Antibody recognition of a transglycosylase SLT domain

The starting design is an antibody Fv modelled against a largely helical face of a transglycosylase SLT domain-containing protein from Rhodospirillales. All structures and effects described here are computed predictions, and none has been checked by experiment.

Target: MMILYLKCMLAVAAATSLPPRVLPVIQAIEGGRVGMARADANGTEDLGVMQVNSLWLPALAARAMLTEGETRQRLINDPCFNIAAAALILRTYLAETHGALLPAIGDYHSHTPALNAAYLAQAEQTAARLFNTPDR

Starting design: VH: EVQLVQSGAEVKKPGESLKISCKGSGYKSKLYAFGWVRQMPGKGLEWMGIINLLNSRTRYSPSFQGQVTISADKSISTAYLQWSSLKASDTAMYYCARHNLTFGGSWIFDYWGQGTLVTVSS VL: QSVLTQPPSVSGAPGQRVTISCTGSSSNIGDGNIVHWYQQLPGTAPKLLIYGNNYRPSGVPDRFSGSKSGTSASLAITGLQSEDEADYYCQSYDDSLSGGVFGGGTKLTVL

Predicted complex (target, then binder):
Amino acid sequence: MMILYLKCMLAVAAATSLPPRVLPVIQAIEGGRVGMARADANGTEDLGVMQVNSLWLPALAARAMLTEGETRQRLINDPCFNIAAAALILRTYLAETHGALLPAIGDYHSHTPALNAAYLAQAEQTAARLFNTPDR
Amino acid sequence: EVQLVQSGAEVKKPGESLKISCKGSGYKSKLYAFGWVRQMPGKGLEWMGIINLLNSRTRYSPSFQGQVTISADKSISTAYLQWSSLKASDTAMYYCARHNLTFGGSWIFDYWGQGTLVTVSS
Amino acid sequence: QSVLTQPPSVSGAPGQRVTISCTGSSSNIGDGNIVHWYQQLPGTAPKLLIYGNNYRPSGVPDRFSGSKSGTSASLAITGLQSEDEADYYCQSYDDSLSGGVFGGGTKLTVL
Repeated sequence: MMILYLKCMLAVAAATSLPPRVLPVIQAIEGGRVGMARADANGTEDLGVMQVNSLWLPALAARAMLTEGETRQRLINDPCFNIAAAALILRTYLAETHGALLPAIGDYHSHTPALNAAYLAQAEQTAARLFNTPDR
Repeated sequence: EVQLVQSGAEVKKPGESLKISCKGSGYKSKLYAFGWVRQMPGKGLEWMGIINLLNSRTRYSPSFQGQVTISADKSISTAYLQWSSLKASDTAMYYCARHNLTFGGSWIFDYWGQGTLVTVSS
Repeated sequence: QSVLTQPPSVSGAPGQRVTISCTGSSSNIGDGNIVHWYQQLPGTAPKLLIYGNNYRPSGVPDRFSGSKSGTSASLAITGLQSEDEADYYCQSYDDSLSGGVFGGGTKLTVL
């Protein structure tokens, strides 16, 4: 199975000090694509290849020196920009979890304990599928 | 090869205006910011502000807001740092440095200019 | 006063290991922001030494390494050599300032 945008994901992981497998796993679970904007029940959106939530627009826009509208457009249509944004969000959760990677990955999806645990189980299964030898 | 080339050293008197430049070359990405960094004699590095070359938006350190003007000419990949009225305390080395906004969040200044020495004496 | 705190100086003999600390706060290093390190050799412009907390650009020897924990980061230099004598700066993004912040700098002296 090909990992989408692997060259970009490796470059972003290096620049943000993330293990190289984390971003591909999250992308595979989130299932986002270029051009995607999916509305959430709470009035926010999930944007692009990593399904970056629109609550992050003010912080991402500040870092990229763009307006929130420009940032939203790039998150939807630029896969490397989107992947880099997801990595920054994950770094923020890593600070919250004091460097604990698995809880931070869960937090990317949800702070609700039940949803977090389900996401982590899915992340472990997806990592095995993407990076382990098939047909053991 | 990525290069940032700054304008030459300046000797000025208090009250004079000055505009120094930083020209980037050797790269093709469209989304860059150029940061300006002051180093007073014998002192450390101080971030002054930054400009996005694509849209000319600026952000200043609070210490430098209103004290200098940062501008750009994206057609020649050049950023500028400008004083309307120099003070003796502006005597310092001024560096430009590049941040590639497409790899956002890190604010890595990956390439630096050679520096422009500005001397302001009465 | 710099936002990130570094010791003003450190020293070591050739071949030894030294470390340079960089202490921030919850609005920069502690907010998940990444730490970069720059080397400024005497009379020269700074250059990128370590990025992404612990990665080296091409051409930087592996005796330079970085680490980060909590609100602090550290640069380690092993096998100390006379050409390592320089000023070293940490740098991160500060969310409250919406901009870059540098440490005050550390002068490394090789004895």

Antibody residues carry the prefix H: or L: for the heavy or light chain and are numbered sequentially along it; target residues have no prefix. CDR-H2 gathers around M65 and forms a salt bridge with E70. CDR-H3, CDR-L1 and CDR-L3 converge on R63, while CDR-L2 lies against A14 and S17. Each mutant is compared with the parent, the best design so far, and its mutations are kept only where stated.

H:N52L, in CDR-H2, is predicted to diminish binding sharply. The asparagine rests against M65 and hydrogen-bonds to its backbone, whereas the mutant has no reliable placement on the target. Leucine is similar in size, so the loss of polarity is a likely cause.

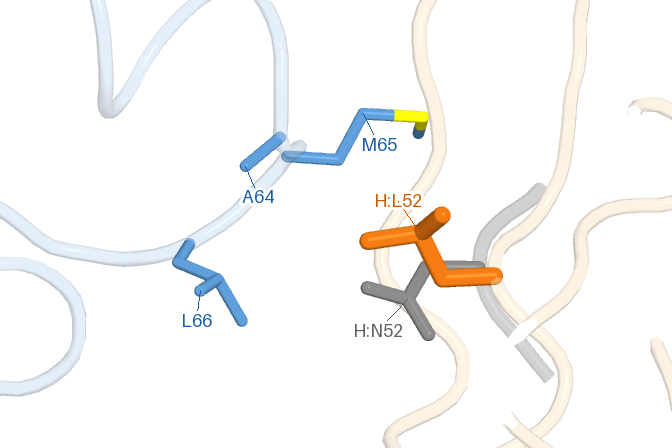
H:N52L near A64, M65 and L66, with the old side chain gray, the new one orange and target residues blue. Here and below, any dashes link polar atoms that lie close in one sampled model; the text counts only contacts that most of the models share.

The CDR-L2 mutant L:Y55K is predicted to bind far more weakly. Tyrosine lies against A14 and S17, and with lysine the complex becomes uncertain. A flexible, charged chain is probably a poor substitute for a flat ring here.

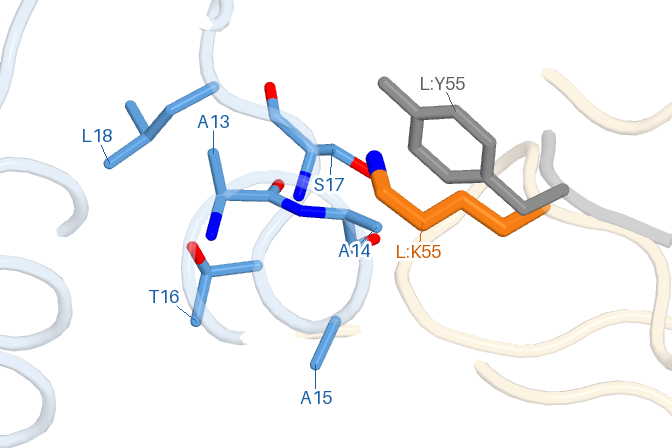
L:Y55K beside the target stretch from A13 to L18.

In CDR-H3, H:L101H is expected to hurt binding badly. Leucine makes a nonpolar contact with A64, which may not suit a polar imidazole. The mutant's position is too uncertain to show what histidine does instead.

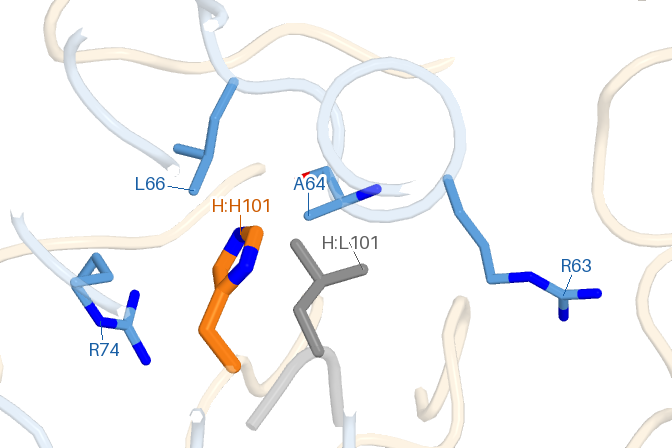
H:L101H with R63, A64, L66 and R74.

H:N52D is predicted to diminish binding. Aspartate keeps the shape of asparagine but adds a charge and cannot donate a hydrogen bond to the M65 backbone. No dependable binding mode emerges, and together with the leucine result this suggests a preference for a neutral, polar side chain.

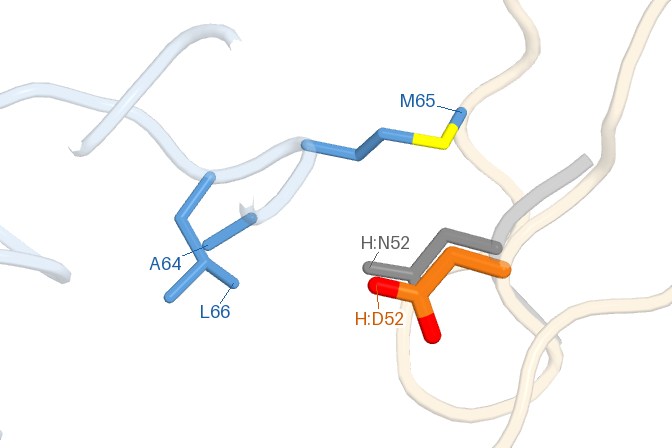
H:N52D beside A64, M65 and L66.

The CDR-H3 mutation H:G105I is predicted to boost binding. Glycine offers only a backbone hydrogen bond to R63, while isoleucine nestles against R63, A84 and L88, plausibly burying nonpolar helical surface that glycine leaves uncovered. Elsewhere, a hydrogen bond to S17 passes from L:N53 to L:N54. This mutant becomes the parent.

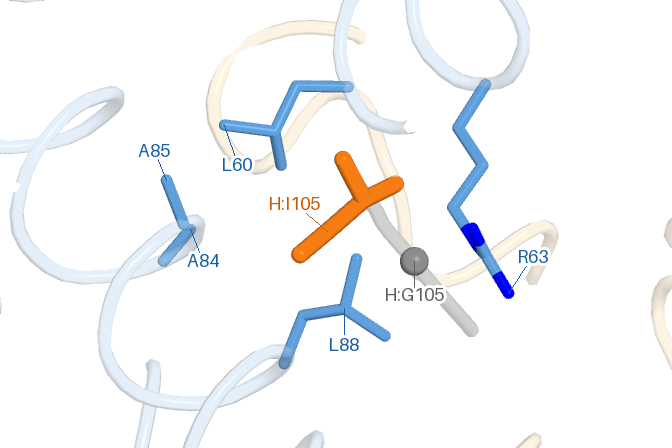
H:G105I among L60, R63, A84, A85 and L88.

Combining H:R57G in CDR-H2 with H:L101H is expected to hurt binding severely. Glycine removes the arginine that pairs with E70, histidine replaces a leucine that now only grazes A64 and R74, and the antibody cannot be placed with confidence. H:L101H is already damaging alone in the starting design, so the share of H:R57G is unknown.

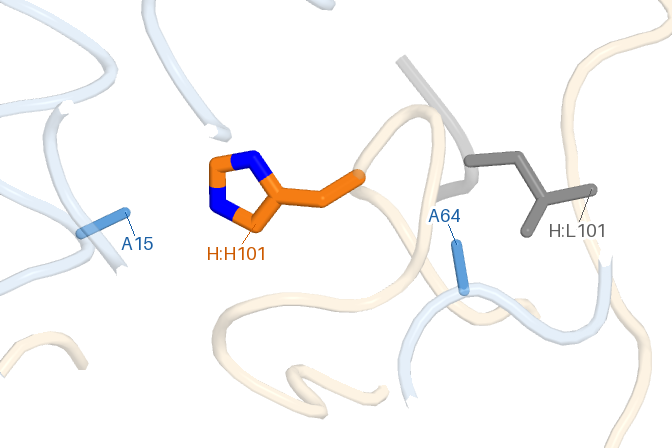
H:L101H in the double mutant, with A15 and A64.

A mutant carrying H:T58I in CDR-H2 and H:F103W in CDR-H3 is predicted to bind more weakly. Either residue at H:58 only brushes M65. Tryptophan extends the phenylalanine's contact with V12 to A11, A15 and A84, and the H:L101 backbone gains a hydrogen bond to R74, but H:N52 stops packing against M65. The wider contact brings no net benefit, and neither mutation can be singled out.

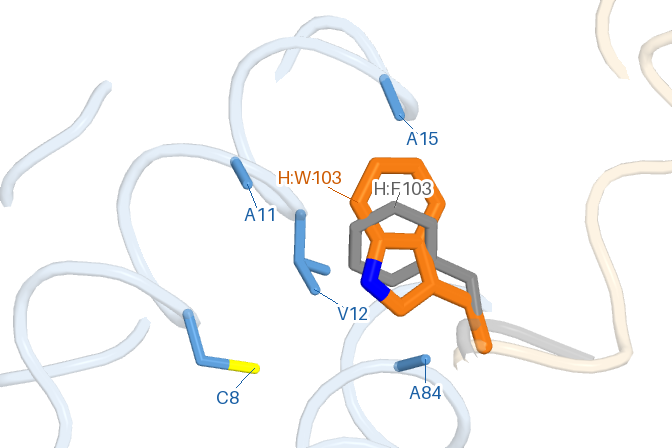
H:F103W with C8, A11, V12, A15 and A84.

Together, L:N54V in CDR-L2 and L:Y93H in CDR-L3 are predicted to diminish binding greatly. In the parent, the asparagine hydrogen-bonds to S17 and the tyrosine leans on R63. Valine's side chain cannot make that bond, and histidine offers a smaller ring. Either could matter, but the mutant yields no trustworthy complex to inspect.

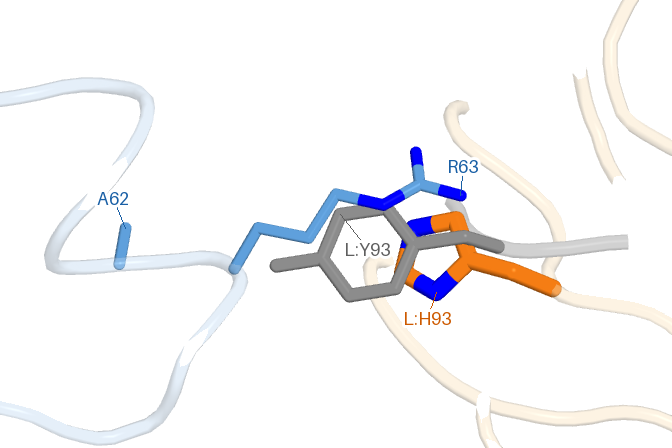
L:Y93H next to A62 and R63.

Pairing H:L31D in CDR-H1 with L:D31R in CDR-L1 is expected to help binding. Where leucine hardly reaches R74, H:D31 forms a salt bridge, although it also lies near the like-charged D78. On the light chain, a marginal contact with T92 and A95 gives way to an arginine close to the positive R63. H:T102 also comes to rest on C80. The electrostatic changes are mixed, and the gain can be assigned only to the pair. Both mutations pass into the parent.

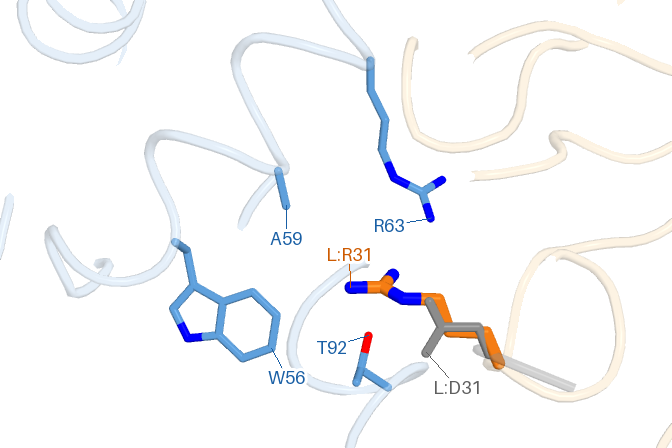
L:D31R with W56, A59, R63 and T92.

H:I51V, in CDR-H2, leaves predicted binding about the same. Both residues only skim M65, so trimming a carbon changes little at the interface.

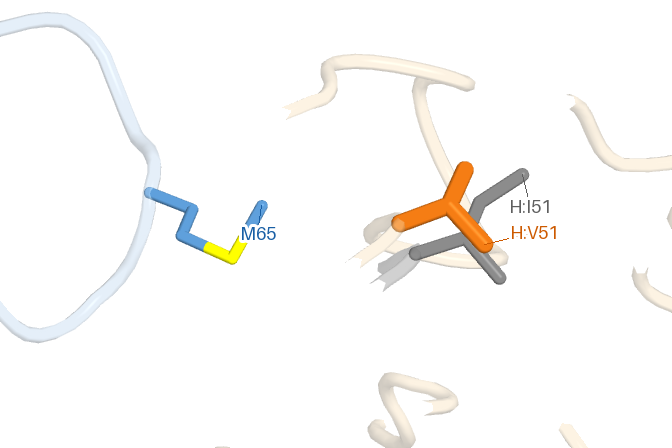
H:I51V and the target's M65.

The mutant H:D31T is predicted to bind about as tightly as the parent. Threonine has no lasting target contact, giving up both the R74 salt bridge and the proximity to D78. Meanwhile H:T102 leaves C80 and H:W107 settles against M65. The bridge seems dispensable, perhaps because repulsion from D78 offsets it. The parent keeps aspartate.

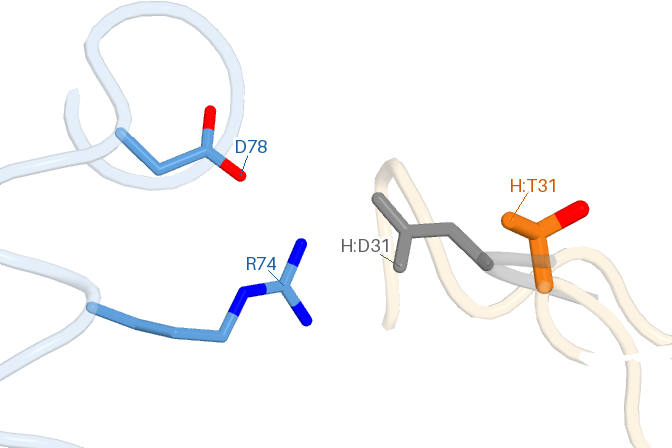
H:D31T near R74 and D78.

Restoring leucine with H:D31L, alongside H:T102P in CDR-H3, is expected to hurt binding. Leucine loses the R74 salt bridge and finds no steady partner, while proline trades the contact with C80 for a faint approach to F81 and A84. Since threonine at H:31 manages without the bridge, the cost may lie in leucine's hydrophobicity or proline's constraint on the loop.

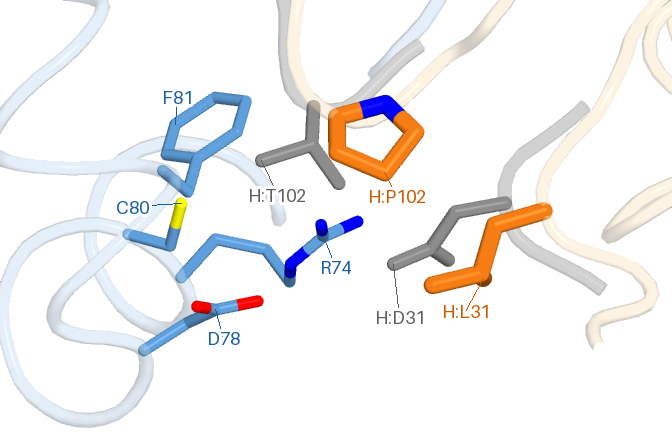
H:T102P and H:D31L with R74, D78, C80 and F81.

With H:R57Y, the antibody is predicted to bind more weakly. Tyrosine lies against M65, and the salt bridge to E70 disappears. Hydrogen bonds appear from H:N52 to the M65 backbone and from H:N55 to E70, and H:W107 meets M65, yet these apparently do not make up for the charge pair.

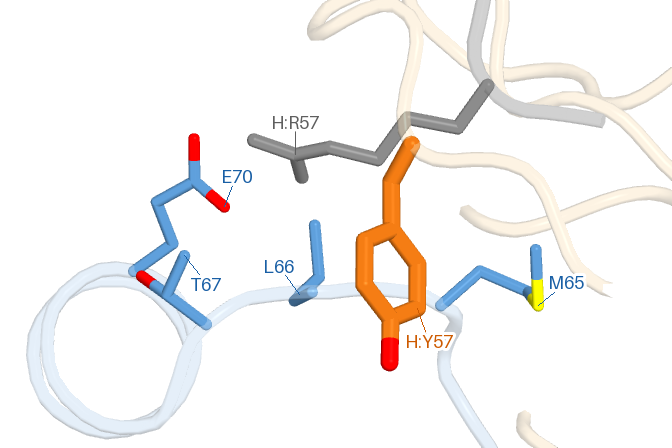
H:R57Y beside M65, L66, T67 and E70.

L:G52P, in CDR-L2, is expected to make little difference to binding. Glycine's backbone hydrogen bond to S17 is lost, and proline takes over the contact with A15 from L:Y51. The exchange appears roughly even, and the parent stands.

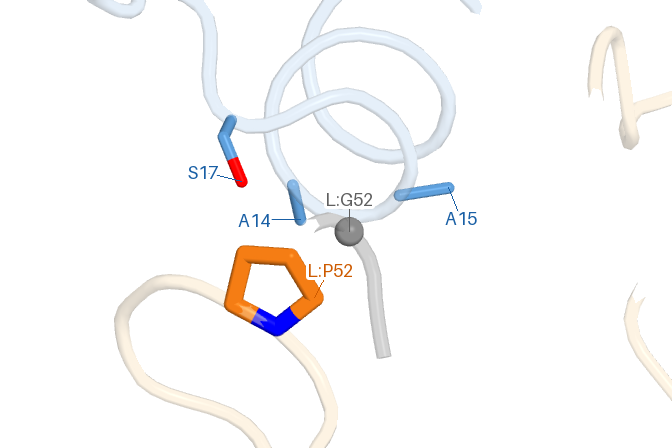
L:G52P with A14, A15 and S17.

In the same loop, L:Y55H is predicted to boost binding. The parent's tyrosine touches A14 and S17 and hydrogen-bonds to the L18 backbone, while histidine keeps only the A14 contact. The contacts do not explain the gain, though the contrast with lysine suggests that a ring matters. L:H55 is carried forward.

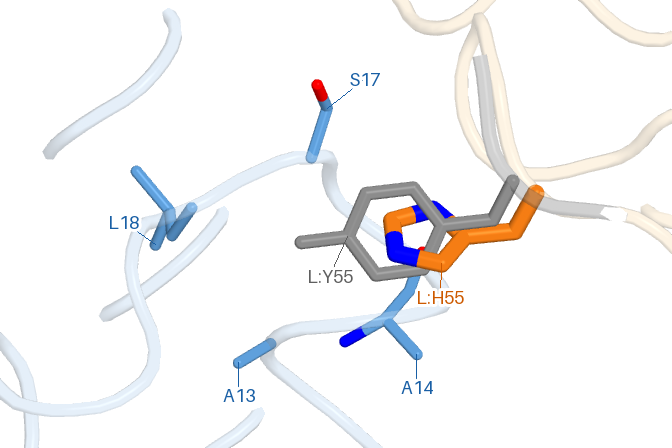
L:Y55H near A13, A14, S17 and L18.

The CDR-H3 pair H:T102A and H:F103Y leaves predicted binding essentially unchanged. Threonine now sits at the fringe of R74, C80, F81 and A84, and alanine is similarly peripheral. The aromatic contact shifts from A11 and V12 to C80, with no evident net advantage.

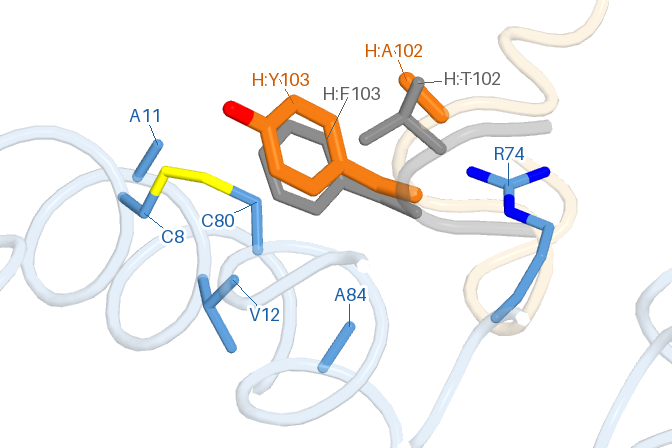
H:F103Y and H:T102A with C8, A11, V12, R74, C80 and A84.

H:N52H with the framework mutation L:Y51K is expected to be about neutral for binding. Histidine preserves the packing against M65, and H:R57 gains a hydrogen bond to that residue's backbone. Lysine gives up the tyrosine's contact with A15, and L:H55 loses A14. Histidine fits a preference for neutral, polar residues at H:52, although the two mutations could mask each other.

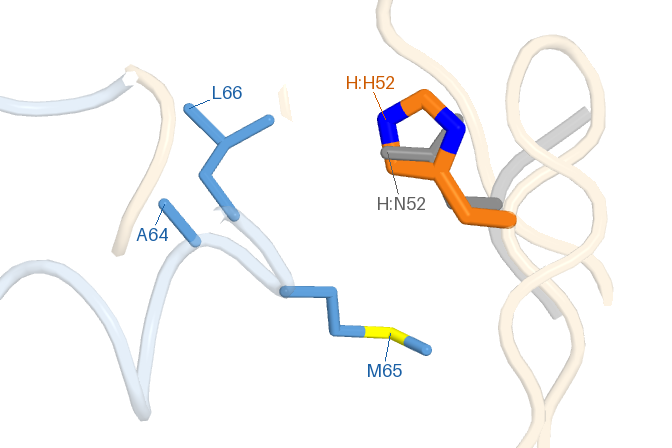
H:N52H beside A64, M65 and L66.

The best design of the series carries H:L31D, H:G105I, L:D31R and L:Y55H. It is predicted to bind far more tightly than the starting design, and its interface is modelled with confidence.

Final design: VH: EVQLVQSGAEVKKPGESLKISCKGSGYKSKDYAFGWVRQMPGKGLEWMGIINLLNSRTRYSPSFQGQVTISADKSISTAYLQWSSLKASDTAMYYCARHNLTFGISWIFDYWGQGTLVTVSS VL: QSVLTQPPSVSGAPGQRVTISCTGSSSNIGRGNIVHWYQQLPGTAPKLLIYGNNHRPSGVPDRFSGSKSGTSASLAITGLQSEDEADYYCQSYDDSLSGGVFGGGTKLTVL

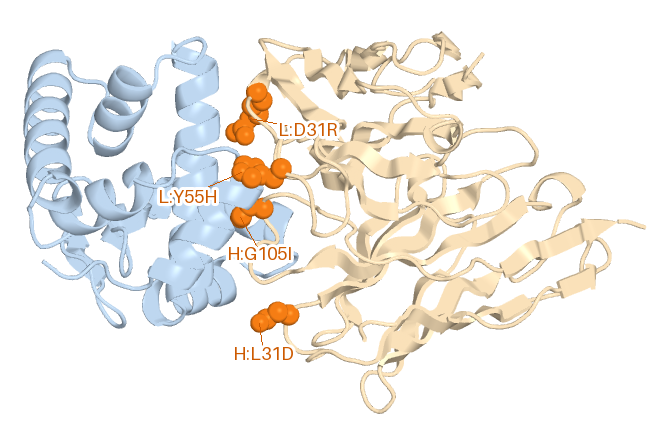
The final complex, with the target pale blue, the antibody pale orange and the side chains that differ from the start as orange spheres.

The predictions favor a binder that holds R63 and M65 from several sides. R63 pairs with acidic L:D95, hydrogen-bonds to L:N33 and rests against aromatic L:Y93, while H:W107 binds its backbone. Branched, nonpolar H:I105 extends this patch to A84, A85 and L88. Around M65 and E70, the models prefer a neutral, polar residue at H:52 and arginine at H:57. Histidine is the best residue tried at L:55, beside A14, and either aspartate or threonine serves at H:31.

The substitutions to avoid are leucine or aspartate at H:52, tyrosine at H:57, histidine at H:101 and lysine at L:55. Tryptophan at H:103, proline at H:102, valine at L:54 and histidine at L:93 also warrant caution, although each is disfavored only as part of a pair. On this surface, added contacts alone are a poor guide to predicted binding.